User: The target is a DUF2000 family protein from Providencia huaxiensis: MIFNPAEHRCAIVVNQDLSNGLVMNAASVIGVSLGNKVNNIVGEDLNSTDNINYPGVIYVPLPILKSPEQYIKEIEVAALKVNEIYVIPFRVC
The starting design is a 66-residue minibinder: DRLLALAVVFPKNNKEIAKMIVNEVSVYAGSPLIYDGDEDAELKALIEKSDKSEAEKKFLIAWLSQ

A model of the two together, with the target as the first chain:
Amino acid sequence: MIFNPAEHRCAIVVNQDLSNGLVMNAASVIGVSLGNKVNNIVGEDLNSTDNINYPGVIYVPLPILKSPEQYIKEIEVAALKVNEIYVIPFRVC
Amino acid sequence: DRLLALAVVFPKNNKEIAKMIVNEVSVYAGSPLIYDGDEDAELKALIEKSDKSEAEKKFLIAWLSQ
Repeated sequence: MIFNPAEHRCAIVVNQDLSNGLVMNAASVIGVSLGNKVNNIVGEDLNSTDNINYPGVIYVPLPILKSPEQYIKEIEVAALKVNEIYVIPFRVC
Repeated sequence: DRLLALAVVFPKNNKEIAKMIVNEVSVYAGSPLIYDGDEDAELKALIEKSDKSEAEKKFLIAWLSQ
């Protein structure tokens, strides 16, 4: 998928029952996938006048939202029916 | 088998997924970028009539105005 900031939005929805440590881990893991799978969601690198390169980061809002697991599953099912929507689920056994 | 998180990348003009997201979620963390765009009246009304906190309503309305 190619991200267009004029045409697209993104969000992460986390399971509301997770501890803060698990939320940070889950959001980080899924954020790595977003940067790898969604073209143009990571901004340009910044090069300083001293020749120091700072890697780009996401340049659009990425809200962290929460809901019960069942609602996240309902969002996933609805999103998968639409070709223009890209989803990245993070599951554990 | 547990679903811990879901990332969703969706078109701004897909009101149905936007409604589903704002109906079913609370805000955990995020600071919206300041954006001076047109509000979607239907999405705004949906958020305003919800039982979310005023801070959550303000955040979601700002996010969906981008």
How does it sit?

Expert: Its first strand, residues 2–11, hydrogen-bonds between two target strands, while its second pairs with target Ile64 and Lys66. Its first helix rests against the target helix bearing Ile75, and its third lies by target Arg9 and Pro63. All structures and outcomes here are computed, not measured. Each step modifies the parent, the best design so far.

User: What does Arg2→Met + Leu3→Thr + Ser26→Ala do?

Expert: It is expected to reduce affinity. Met2 loses the salt bridge to target Glu69, and the smaller Thr3 gives up packing against target Lys73, Pro89 and Arg91, a plausible cost. Ala26 keeps serine's contacts.

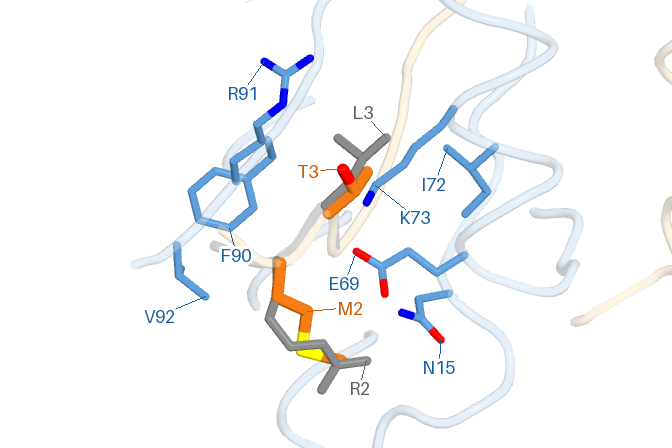
Leu3→Thr and Arg2→Met near target Glu69, Ile72 and Val92, with old side chains gray, new ones orange and target residues blue. The close-ups each come from a single predicted structure, whose polar contacts are dashed; the text counts only contacts that most of the models share.

User: And Ile17→Val + Tyr28→Gln + Phe59→Ala?

Expert: The modelled interaction gets far weaker, and the binder cannot be placed reliably. In the parent, Ile17 touches target Ala79 and Ile85, Tyr28 lies against target Val23 and residues 64–66, and Phe59 meets target Pro63. Shrinking all three may remove too much packing.

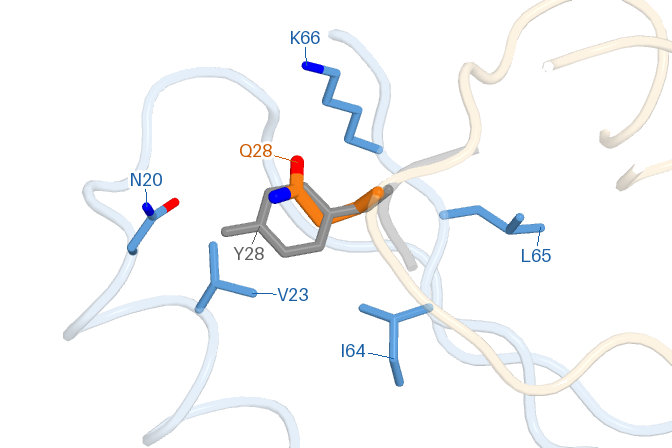
Tyr28→Gln with target Asn20, Val23 and Ile64.

User: What about Asp1→Gln + Asn14→Thr + Ser26→Glu?

Expert: This is predicted to destabilize the complex, although Glu26 gains a salt bridge to target Lys66. Binder positions 1 and 14 remain peripheral, and binder Trp63 loses contact with target Leu65. The cause is unclear.

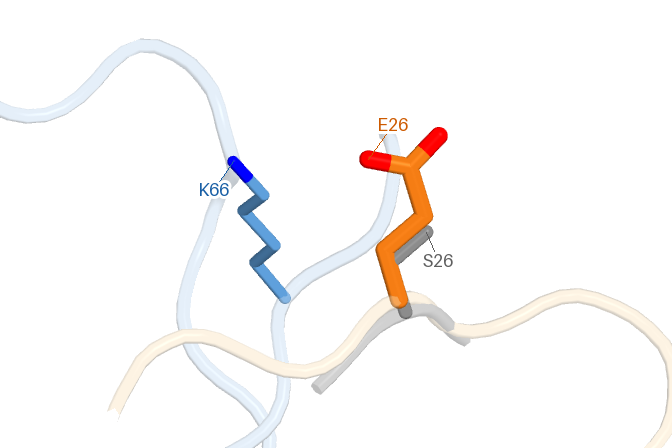
Ser26→Glu beside target Lys66.

User: Ala7→Leu + Phe10→Tyr?

Expert: Affinity is expected to fall. Leu7 reaches hydrophobic target residues Ile12, Ile30, Leu34 and Ile88, and Tyr10 keeps phenylalanine's contacts. However, binder Lys12 and Trp63 lose hydrogen bonds to target Arg9, so the added bulk may disturb the fit.

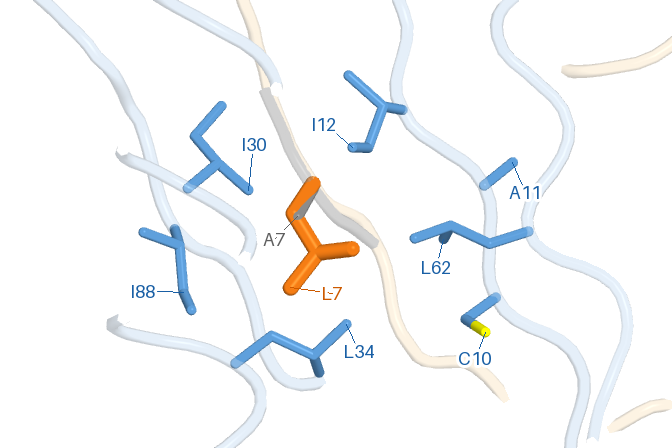
Ala7→Leu among target Ile12, Ile30, Leu34 and Ile88.

User: How does Ile21→Leu + Leu33→Arg fare?

Expert: Predicted affinity is about unchanged, so the parent stays. Leu21, in the first helix, adds contact with target Leu65, while the loop's Arg33 leaves target Pro61. These may cancel out.

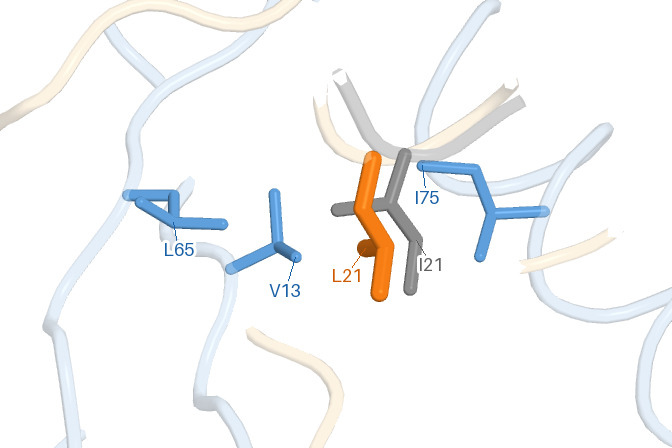
Ile21→Leu near target Leu65 and Ile75.

User: Arg2→Tyr + Val9→Tyr + Phe10→Tyr?

Expert: The modelled interaction gets weaker. Tyr2 trades the salt bridge for a hydrogen bond to target Asn15. Tyr9 gains target His8, Val38 and Tyr86 but loses Met1. Binder Lys12, Trp63 and Gln66 lose hydrogen bonds to target Arg9, which may outweigh the gains.

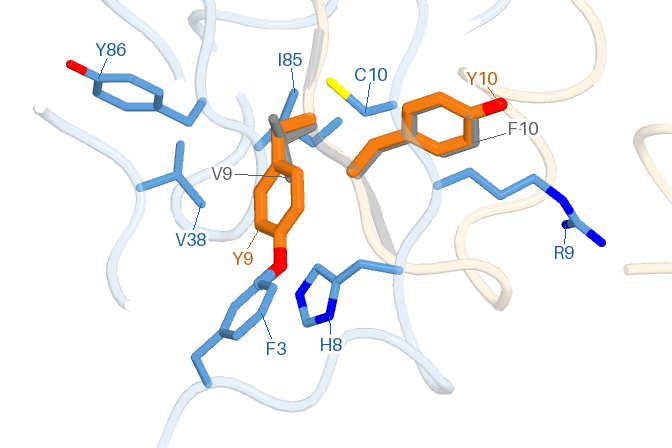
Val9→Tyr and Phe10→Tyr with target Phe3, Arg9, Val38 and Ile85.

User: And Phe59→Trp + Gln66→Glu?

Expert: The pair is predicted to destabilize the complex. Trp59 loses the packing on target Pro63, perhaps because its larger ring fits poorly, and terminal Glu66 loses a hydrogen bond to target Arg9.

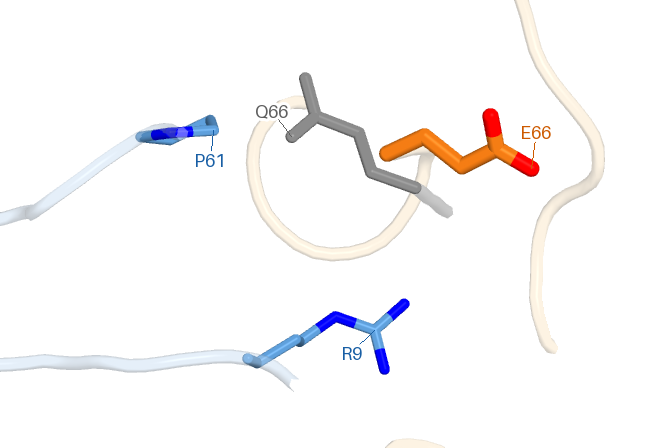
Gln66→Glu near target Arg9 and Pro61.

User: What about Val9→Ile + Glu24→Tyr + Ile34→Tyr?

Expert: This step is expected to enhance affinity and becomes the parent. Ile9 keeps valine's contacts and adds packing on target His8, Leu34, Val38 and Tyr86. Tyr24 replaces a like-charge approach to target Glu74 with a hydrogen bond, and reaches target Ile75. Binder Tyr34 makes no lasting contact. Fuller packing and relieved repulsion could both contribute.

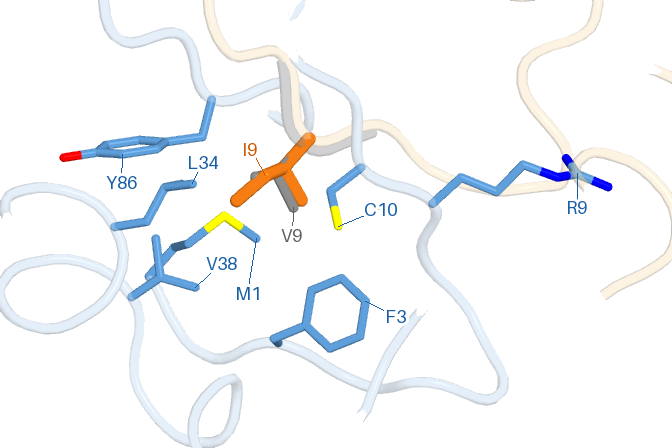
Val9→Ile among target Met1, Phe3, Leu34 and Val38.

User: Ile17→Phe + Ile21→Val?

Expert: The modelled interaction holds about level, and neither is kept. Phe17 spreads onto target Ile75, Ala78 and Ala79, while the shorter Val21 withdraws from Ile75, apparently just shifting the packing along the helix.

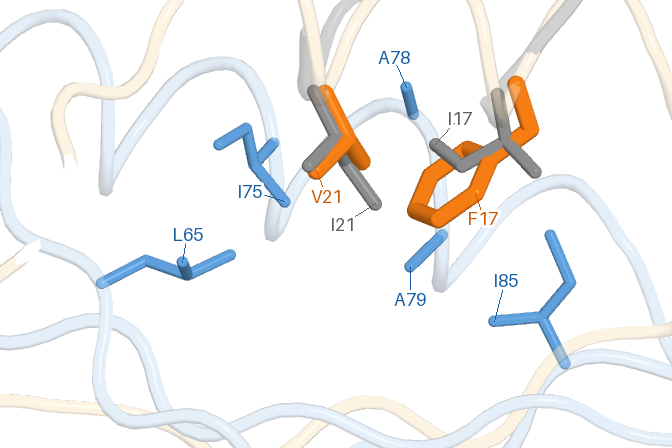
Ile17→Phe and Ile21→Val with target Leu65, Ile75 and Ala79.

User: What does Leu4→Asp + Ala7→Pro + Leu33→Met do?

Expert: It is expected to reduce affinity. Asp4 puts a charge beside target Leu18 and stops packing on target Phe90. Pro7, lacking an amide hydrogen, loses the backbone bond to target Ile88. Either could outweigh Met33's new contact with target Val60.

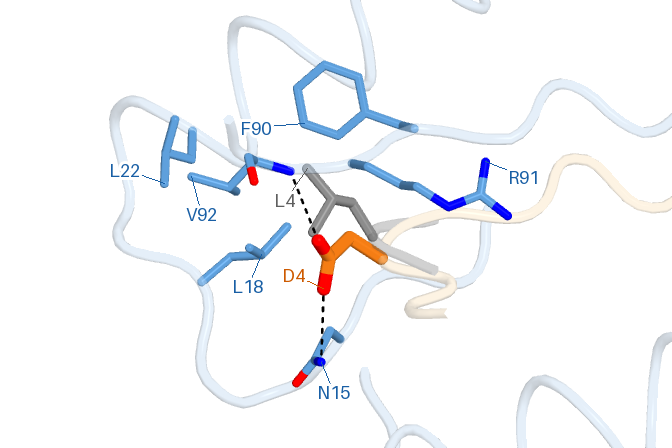
Leu4→Asp near target Leu18, Phe90 and Val92.

User: Phe10→Trp + Tyr28→Glu?

Expert: This is predicted to destabilize the complex greatly. Trp10 adds contact with target Cys10 and Ala11. Glu28 forms a salt bridge with target Lys66, but loses tyrosine's hydrogen bond to target Asn20 and its packing on Val14, Val23 and Leu65. Charge seems a poor replacement for that ring.

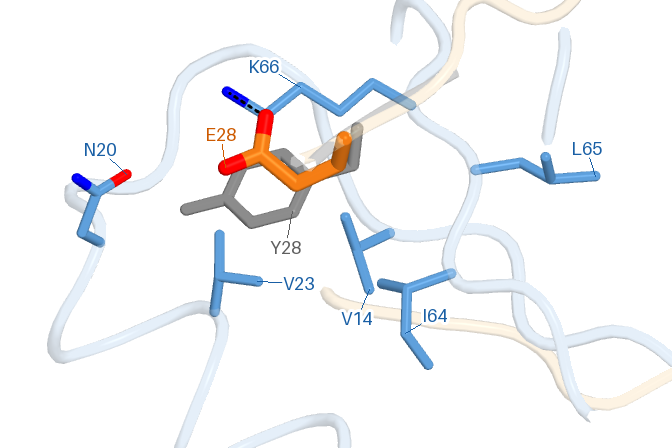
Tyr28→Glu with target Asn20, Val23 and Lys66.

User: And Ala5→Phe + Phe10→Val + Lys12→Arg?

Expert: Expected affinity drops sharply, with no dependable structure to inspect. In the parent, Ala5 sits against target Val14, where a ring may not fit. Phe10's packing on target Arg9 and Ile85, and Lys12's hold on target residues 5–9, could also suffer.

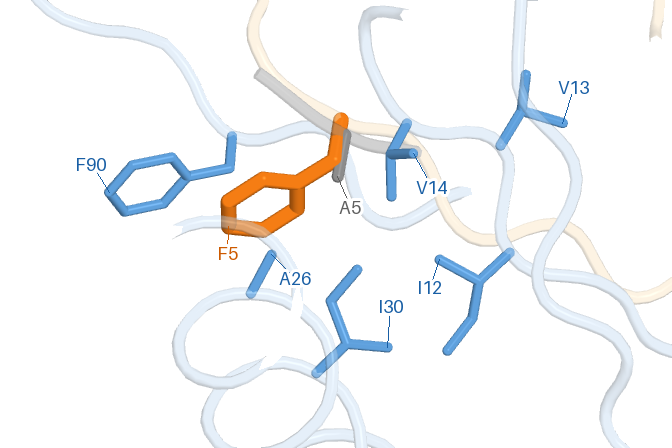
Ala5→Phe with target Val14, Ala26, Ile30 and Phe90.

User: How about Arg2→Ile + Gln66→Ser?

Expert: Predicted stability is much the same, and the parent stays. Ile2 keeps the backbone bond to target Val92 without the Glu69 salt bridge, and Ser66 only grazes target Pro61. That salt bridge therefore looks dispensable.

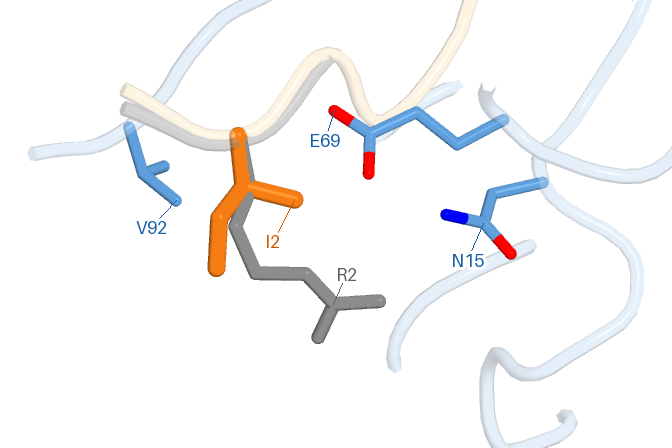
Arg2→Ile near target Glu69 and Val92.

User: Asp1→Glu + Arg2→Lys + Tyr24→Leu?

Expert: The modelled interaction gets much weaker. Glu1 touches target Arg91, and Lys2 loses the salt bridge. Leu24 still packs on target Tyr71 and Ile75 but loses hydrogen bonds to Ser67 and Glu74. Given the previous step, losing Tyr24 is the likeliest cause.

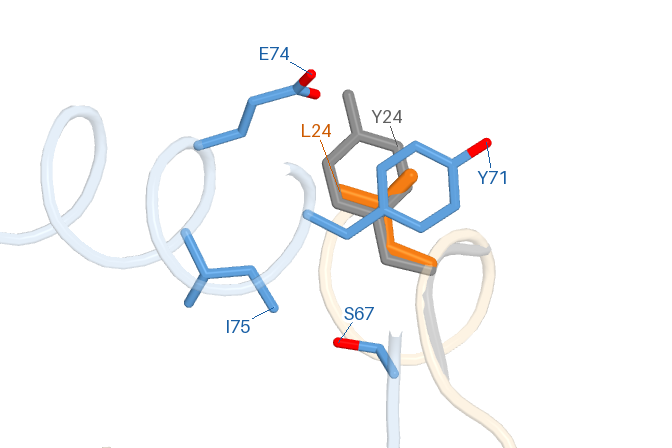
Tyr24→Leu with target Ser67, Tyr71, Glu74 and Ile75.

User: What about Ser26→His + Leu64→Thr?

Expert: The pair is predicted to stabilize the complex and is carried forward. His26 contacts target Lys66 as serine does. Thr64 stops packing on target Arg9 while binder Trp63 starts, and binder Ile17 regains target Ala79. These small shifts do not clearly explain the gain.

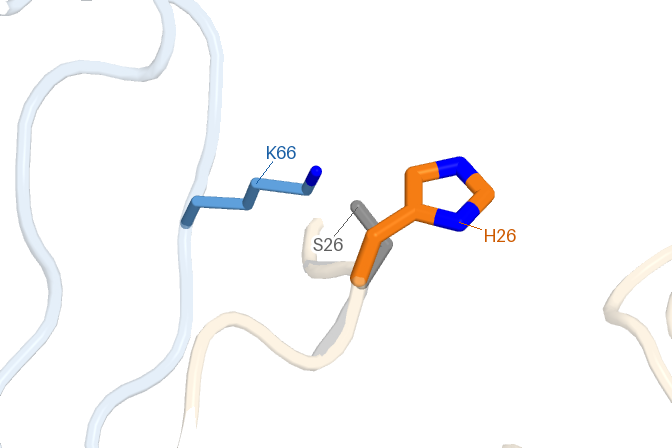
Ser26→His beside target Lys66.

User: And Leu6→Met + Trp63→Phe?

Expert: This is expected to enhance affinity, giving a new parent. Flexible Met6 keeps leucine's contacts and adds target Val87. Phe63 loses target Leu65 but still packs on Arg9, Ala11 and Pro63, and both it and binder Ser65 gain backbone hydrogen bonds to Arg9. Either substitution could be responsible.

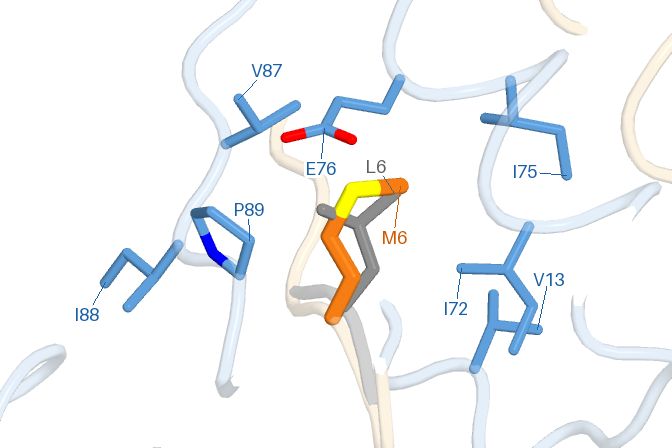
Leu6→Met among target Ile72, Ile75, Val87 and Pro89.

User: Which design is best overall?

Expert: The one from that step: DRLLAMAVIFPKNNKEIAKMIVNYVHVYAGSPLYYDGDEDAELKALIEKSDKSEAEKKFLIAFTSQ
It carries Leu6→Met + Val9→Ile + Glu24→Tyr + Ser26→His + Ile34→Tyr + Trp63→Phe + Leu64→Thr. Its modelled interaction is far stronger than the starting design's, and its interface is confidently predicted.

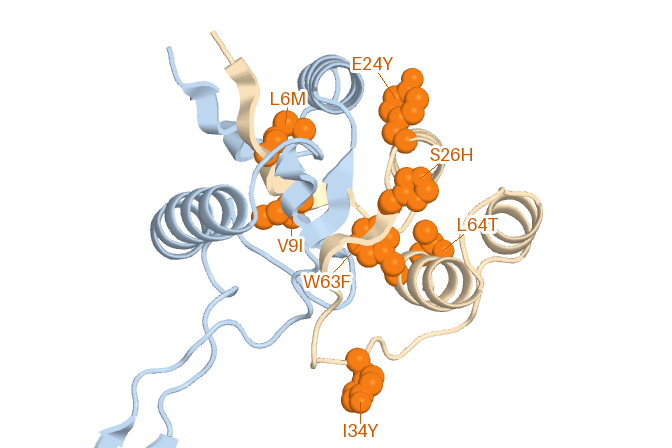
The final complex, with the target pale blue, the binder pale orange and side chains that differ from the start as orange spheres.

User: What does this target want from a binder?

Expert: Substitutions come in groups, so single-position preferences are inferences. The predictions favor a first strand with intact backbone pairing and hydrophobic side chains: leucines at 3 and 4, methionine at 6, isoleucine at 9 and phenylalanine at 10, with small alanines at 5 and 7. They favor tyrosines at 24 and 28, which combine packing with hydrogen bonds to target Glu74 and Asn20 respectively, and phenylalanines at 59 and 63 against target Pro63. Binder His26 and Thr64 are favored together.

They disfavor designs that put proline, aspartate or much bulkier side chains in the middle of the first strand, or that replace Tyr24 or Tyr28. Neither design adding a salt bridge to target Lys66 improves predicted affinity.